The target was bacterial dephospho-CoA kinase.

Target sequence: MIKVALTGNIASGKTTVQSILERYGYKVLDTDKTAHVLLDELEEIKEAFADFDIVENGKVSRSRLGQIVFDSPGLKKKLEDIIHPAVKRKILEFFEENKNEDLVFTGIPLLFESGMQNIFDKSLLIYTDDNLREKRLILRNHFSVEYAHKRMSAQMSQDEKKELCDYVIYNNGTIEELEISVKSFLALYS

Starting binder sequence: QNEEEEEIYREQLAFLNEYMDELESLMERAELRGDDERLAEVQELYDFAQEQYFEYEELLEAQ

The two are predicted to dock like this:
């Protein structure tokens, strides 16, 4: 089984590639979704934050937890120390559950920033030219030019990630062109 | 004191950036699937995080 890390910066189209792979029948774990679900489900969070009013209808309220951690760096670190290992455990479980698959994917935008690159066999970067990513943020998310630049600059640069990744798919054109590029990548393993 | 406060504000901005990136990914997935209810749910969380981001930016600029 080949374990592929799928990464990409804000507005690169990484989520679109994940959807394409799922439509083709590949197993894909989305770490953003995994982290989001874990906030509800982890008893460790309820225990660690028991002194705060964070539970609604028997589940962790992301809104209430967010309000508490946004005001306190110490509580933010406490949450991260629970969530980051839990996400890693879910990735390892995903590998074991799918060990009979030829190829599996994990969508992980902070692959290098989190230091998780070594648990994967290959890395695939979804690269979209900076001008196009900026345009997408302005048109789709209604960002000002200045705010789009702040959000883009908060991440490790795409050019640096390109140097570190095994493969690159460019997403500068149509959805059909992107699908052709995804199929070309998959042909390496067929 | 001011330097320590600025450090806290910068750390919170970095955290909010990561959290908003995560929520944007979830909203993009919901849009691709046509899941309007999921999109609205995540949008509410995102709007709150973005409000917090601008508040910390303002505090940092006020000096």
């Amino acid at each position: 089984m080949i374990k592929v890390a799928l990464t990409g910066n804000i507005a690169s189209g990484k989520t679109t590639v994940q959807s394409i792979l799922e439509r083709y029948g590949y197993k894909v774990l989305d770490t953003d979704k995994t982290a989001h679900v874990l906030l509800d489900e982890l008893e460790e969070i309820k225990e660690a934050f028991a002194d705060f009013d964070i539970v609604e209808n028997g589940k962790v309220s992301r809104s209430r937890l967010g309000q508490i951690v946004f005001d306190s760096p110490g509580l933010k670190k406490k949450l991260e120390d629970i969530i980051h290992p839990a996400v890693k455990r879910k990735i390892l479980e995903f590998f074991e559950e799918n060990k009979n698959e030829d190829l599996v994917f994990t969508g992980i935008p902070l692959l290098f920033e989190s230091g998780m690159q070594n648990i994967f066999d290959k890395s695939l970067l979804i690269y979209t030219d900076d001008n196009l990513r900026e345009k997408r943020l302005i048109l789709r998310n209604h960002f000002s030019v200045e705010y789009a630049h702040k959000r883009m600059s908060a991440q490790m640069s795409q050019d640096e990630k390109k140097e570190l990744c095994d493969y690159v798919i460019y997403n500068n054109g149509t959805i059909e062109e992107l699908e052709i590029s995804v199929k070309s990548f998959l042909a390496l393993y067929s | 004191q001011n330097e320590e406060e600025e450090e806290i504000y910068r750390e919170q901005l970095a955290f909010l950036n990561e959290y908003m990136d995560e929520l944007e990914s979830l909203m993009e997935r919901a849009e691709l699937r046509g899941d309007d209810e999921r999109l609205a749910e995540v949008q509410e969380l995102y709007d709150f995080a973005q409000e917090q981001y601008f508040e910390y930016e303002e505090l940092l600029e006020a000096q």

All structures and binding outcomes described here were computed, and none was measured in an experiment.

The starting binder served as the template for the first mutant, E41L. The binder's E41, in helix 2, only grazed the target's R62. The takeaway for E41L was that predicted binding deteriorated. The mutant could not be placed reliably on the target, but losing a negative charge near an arginine may have cost more than so faint a contact suggested.

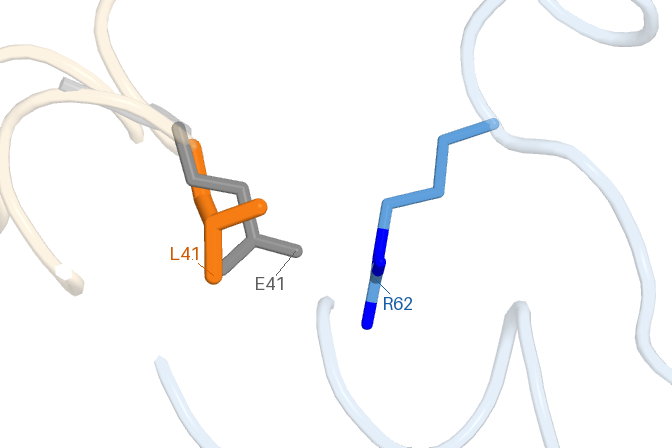
E41L beside the target's R62, with the old side chain in gray, the new one in orange and target residues in blue. Here and below, any dashes link polar atoms that lie close in one sampled model; the description keeps to bonds found in a majority of the models.

F48L replaced a helix 2 ring that rested against the target's Q67 and F70. Predicted affinity after this change was reduced. No trustworthy bound structure emerged. Leucine is hydrophobic too, but it may have been a poor substitute for a broad aromatic face next to F70.

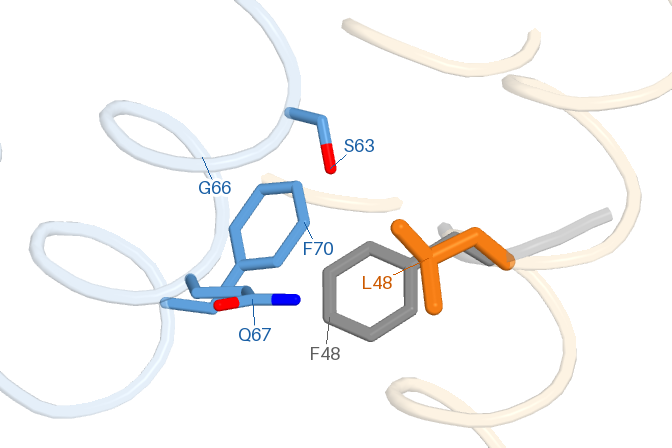
F48L, overlaid on the template's pose, with the target's S63, G66, Q67 and F70.

The next mutant combined I8E, N17Y, Q50V and E57Q. In helix 1, I8 lay against the target's P73, while N17 hydrogen-bonded to its R151 and touched A154. In helix 2, Q50 brushed the target's Y147 and E57 formed a salt bridge with its K150. Together the changes weakened modelled binding. The binding mode was left uncertain, and although a nonpolar contact, a hydrogen bond and an ion pair were all at stake, no single change could be blamed.

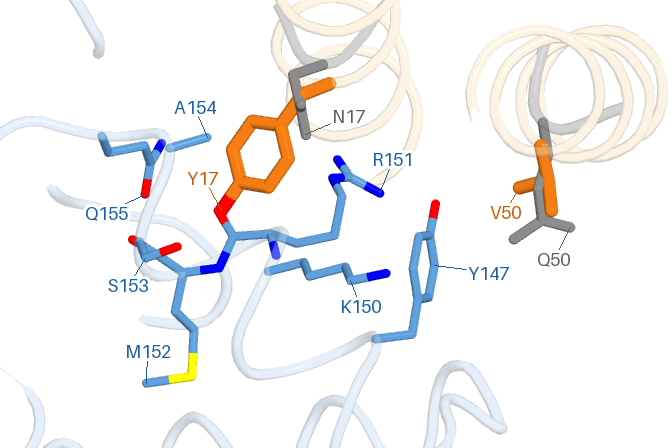
N17Y and Q50V, superimposed on the template's pose, near the target's Y147, K150, R151 and A154.

E24Y, L26M, E28Q and E41R were also made together. The binder's E24 had paired with the target's R151, L26 had leaned on K33 and H36, E28 had hydrogen-bonded to T15, and E41 had skimmed R62. With these changes in the binder, the complex was expected to be less stable. Its geometry could not be assigned with confidence. One plausible cause was the removal of acidic side chains facing target arginines, though the changes were not separated here.

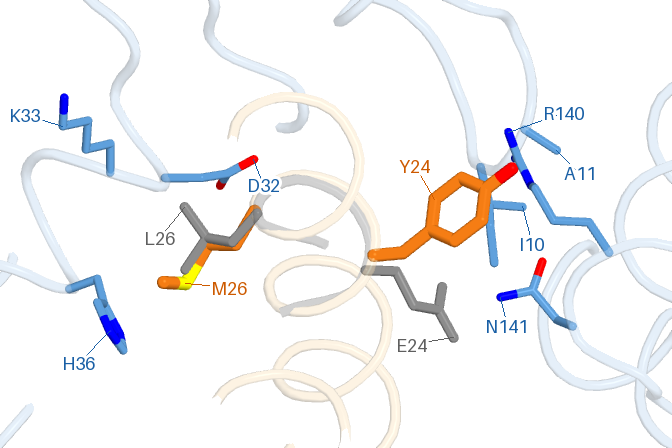
L26M and E24Y, laid onto the template's pose, with the target's I10, D32, K33, H36 and R140.

L26K altered only the helix 1 leucine that lay against the target's K33 and H36. Relative to the template, predicted affinity was lowered. There were no dependable new contacts to inspect, but a positive charge beside K33 would probably have been unwelcome.

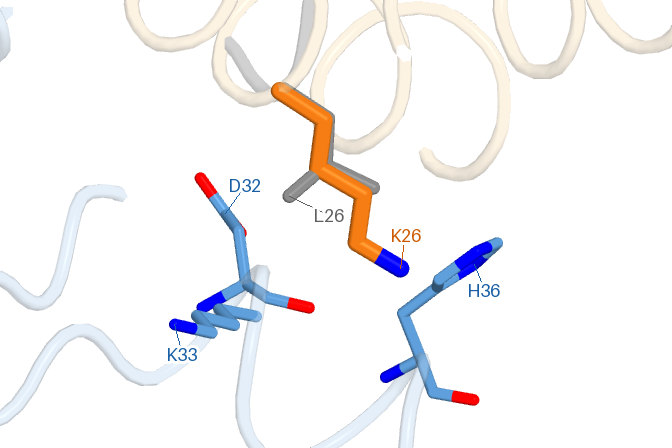
L26K, overlaid on the template's pose, beside the target's D32, K33 and H36.

M20Q put an amide in place of the helix 1 methionine that rested on the target's R151. The result for M20Q was poorer computed binding, so the starting sequence remained the template. The bound arrangement was uncertain. Arginine offers a hydrocarbon stem as well as a charge, and methionine may have suited that surface better than polar glutamine.

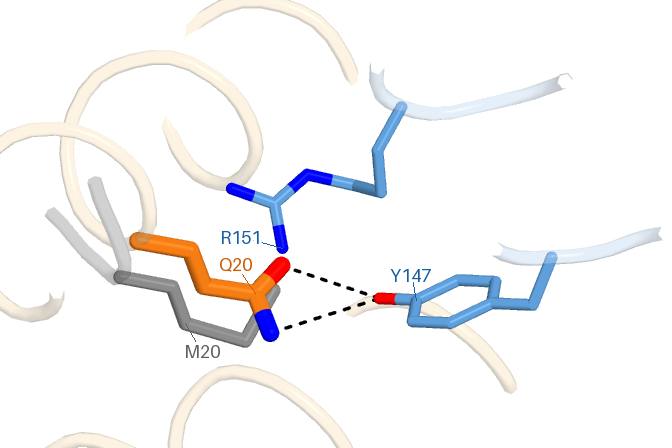
M20Q with the target's Y147 and R151.

L45E introduced a charge in helix 2, where leucine had touched the target's R62 and S63. Predicted affinity after L45E improved, and the mutant became the template. The glutamate still lay against R62 but now formed a salt bridge with it, and it also touched and hydrogen-bonded to the target's H36. The gain probably came from supplying a polar partner to groups that leucine could only sit beside.

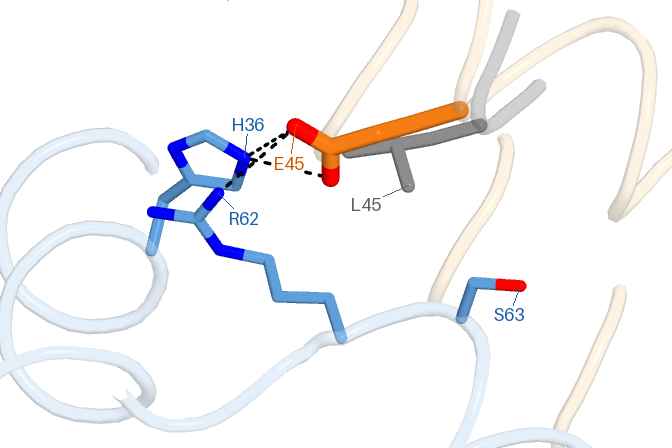
L45E among the target's H36, R62 and S63.

On this template, D21V replaced a helix 1 aspartate that formed a salt bridge with the target's R151. The change greatly strengthened predicted binding and was carried forward. V21 nestled against the target's P109, L110 and Q155, suggesting that this partly nonpolar patch preferred a small hydrophobic group to a carboxylate, which is costly to strip of water.

Contacts also shifted elsewhere. The binder's E11 gained a salt bridge to the target's K76, F15 reached E80, and E18 hydrogen-bonded to H84. Meanwhile the binder's Y53 left the target's Y147, and E57 and E61 lost contacts with K150. Part of the benefit may therefore have come from a reseating of helix 1.

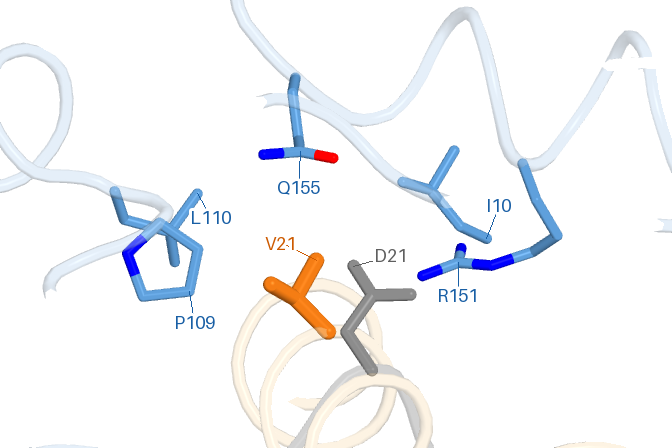
D21V with the target's P109, L110, R151 and Q155.

E45P replaced the glutamate that linked the target's H36 and R62. Once the binder acquired proline there, the complex was predicted to be far less stable. P45 scarcely reached R62 and made no bond to H36. The binder gained contacts with the target's Y147, K150 and A154 but lost others with P73 and K76. Proline removed the charge and, lacking a backbone NH, probably disturbed helix 2 as well.

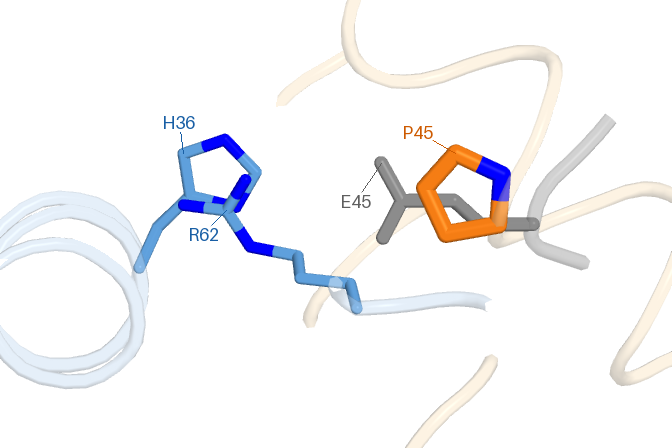
E45P beside the target's H36 and R62.

E45D shortened the same glutamate by a methylene group. Compared with the template, computed affinity was sharply lowered. Aspartate kept both the hydrogen bond to H36 and the salt bridge to R62, so the local contacts did not explain the result. Farther away, the binder's E11, E18 and S25 lost interactions with the target's K76, H84 and D32, respectively. The shorter side chain may have held its partners only by drawing the binder out of position.

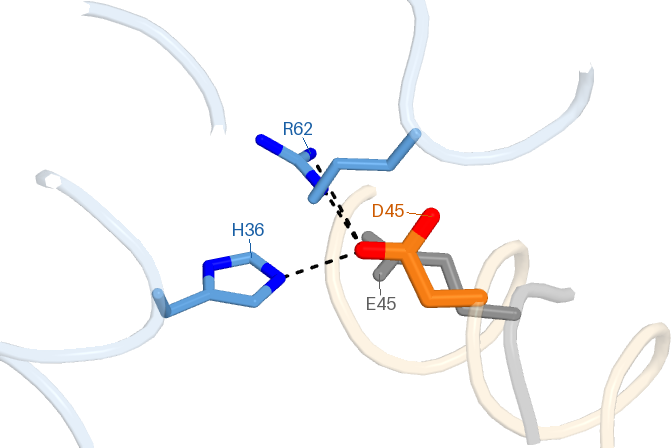
E45D beside the target's H36 and R62.

Another mutant carried Q12V, F15L, Y19W and Y46F. The binder's Q12 had hydrogen-bonded to the backbone of the target's V69 and F70, F15 had covered those residues along with K76 and E80, and Y19 had touched F70. In helix 2, Y46 had lain against the target's F143 and Y147, hydrogen-bonding to the latter. The upshot was that predicted binding deteriorated severely. No convincing complex was obtained. Lost side-chain hydrogen bonds and a disturbed fit around F70 were both plausible causes, but could not be told apart.

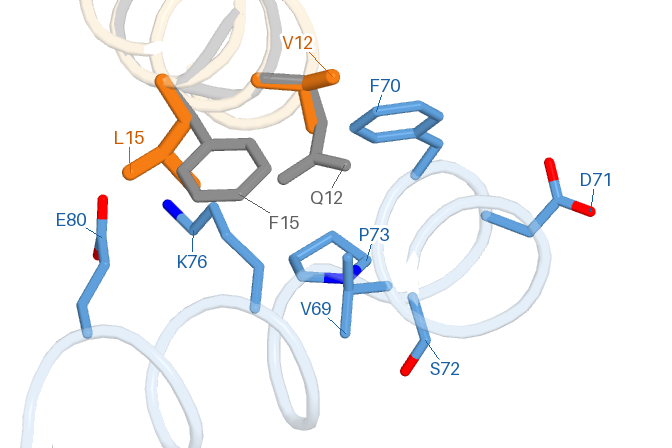
Q12V and F15L, superimposed on the template's pose, with the target's V69, F70, P73, K76 and E80.

E24M removed a helix 1 carboxylate whose side chain touched the target's I10 and paired with its R151. Modelled affinity after E24M was greatly reduced. The mutant's position on the target was unresolved. With D21 already gone from the template, E24 may have become especially important as the remaining acidic partner of R151.

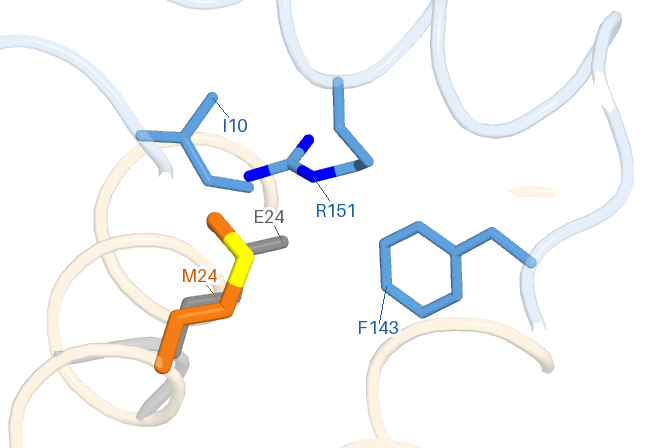
E24M, laid onto the template's pose, near the target's I10, F143 and R151.

E18H, M20V, E22R and R38N came as a group. The binder's E18, E22 and R38 each sat near a like charge on the target, namely E80, D32 and R62. E18 also hydrogen-bonded to the target's H84 and R38 to its H36, while M20 rested on R151. The combination weakened predicted binding.

H18, V20 and R22 still touched the target's L110, R151 and D32, respectively, but the bond to H84 disappeared and N38 found no lasting partner. The binder's N17 gained contact with the target's A154, whereas E11 and R29 lost salt bridges and E45 lost its hydrogen bond to H36. Any relief from repulsion was apparently outweighed by such losses.

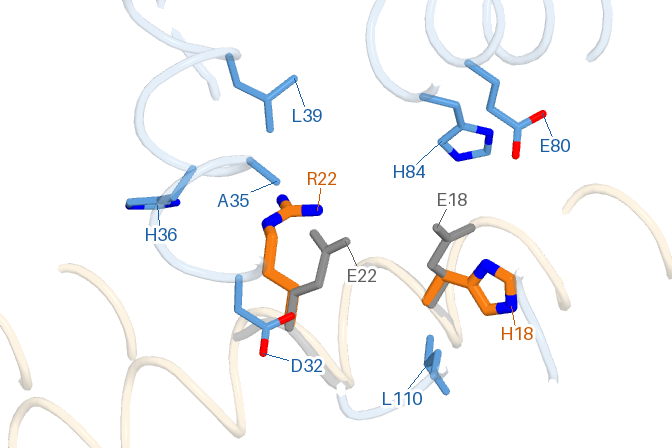
E22R and E18H with the target's D32, H36, E80, H84 and L110.

Q52F placed a ring in helix 2, where glutamine had touched the target's F70. With this change the complex was expected to be more stable, and the mutant became the template. F52 lay against both F70 and D71, probably giving the target's phenylalanine a more complete nonpolar surround. The binder's N17, E18 and E57 also settled against the target's A154, H84 and K150, although E11 lost its salt bridge to K76 and Y56 no longer pressed on F70.

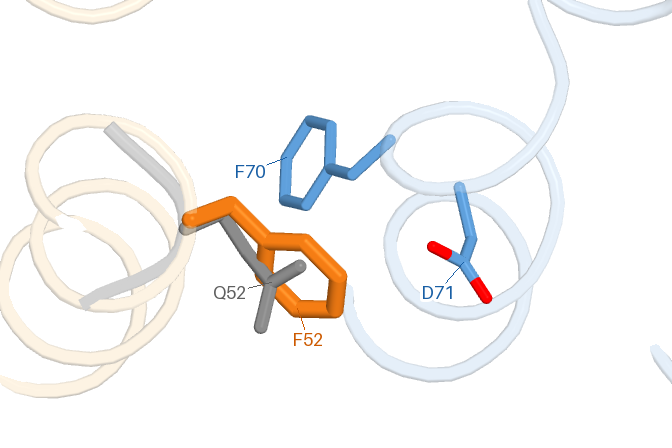
Q52F beside the target's F70 and D71.

E22S, S25N, E31D and Q50R were then introduced together. The binder's E22 had touched the target's D32, A35 and H36, bonding to the backbone of H36. S25 had hydrogen-bonded to the target's D32, E31 had grazed R140, and Q50 had touched and hydrogen-bonded to Y147. Relative to the template, predicted affinity was raised, and all four changes were kept.

S22 now hydrogen-bonded to D32. N25 and R50 lay against D32 and Y147 without their predecessors' hydrogen bonds, D31 had no steady contact, and the binder's F54 reached the target's K150. Exchanging an acid beside D32 for a hydrogen-bond donor was a plausible benefit, but no mutant isolated it.

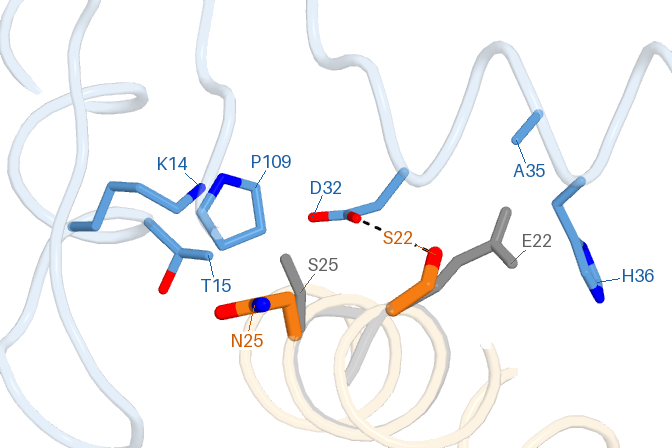
S25N and E22S with the target's T15, D32, A35 and H36.

That mutant was the best design overall. It carried D21V, E22S, S25N, E31D, L45E, Q50R and Q52F, had a confidently modelled interface, and was predicted to bind far better than the starting binder.

Final binder sequence: QNEEEEEIYREQLAFLNEYMVSLENLMERADLRGDDERLAEVQEEYDFAREFYFEYEELLEAQ

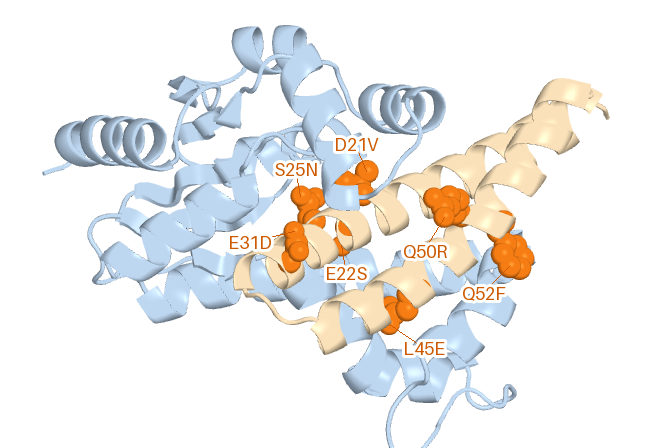
The final complex, with the target in pale blue, the binder in pale orange and the side chains that differ from the start as orange spheres.

The predictions favored a binder that surrounded the target's F70 with aromatic and nonpolar side chains. Single changes supported phenylalanine at binder positions 48 and 52. F15, Y19 and the backbone-bonding Q12 belonged to the same cluster, but were tested only jointly with Y46, which engaged the target's F143 and Y147. At binder position 21, a small hydrophobic residue facing the target's P109 and L110 gave the largest predicted gain, even at the price of a salt bridge.

Charge was favored at particular sites: glutamate at binder position 24 for the target's R151, and at 45 for its R62 and H36. The predictions also favored keeping the binder's M20, L26 and E41 and, more tentatively, placing neutral polar residues at 22 and 25 beside the target's D32. They argued against proline or the shorter aspartate at binder position 45, leucine at 41 or 48, glutamine at 20, lysine at 26, and loss of the acid at 24.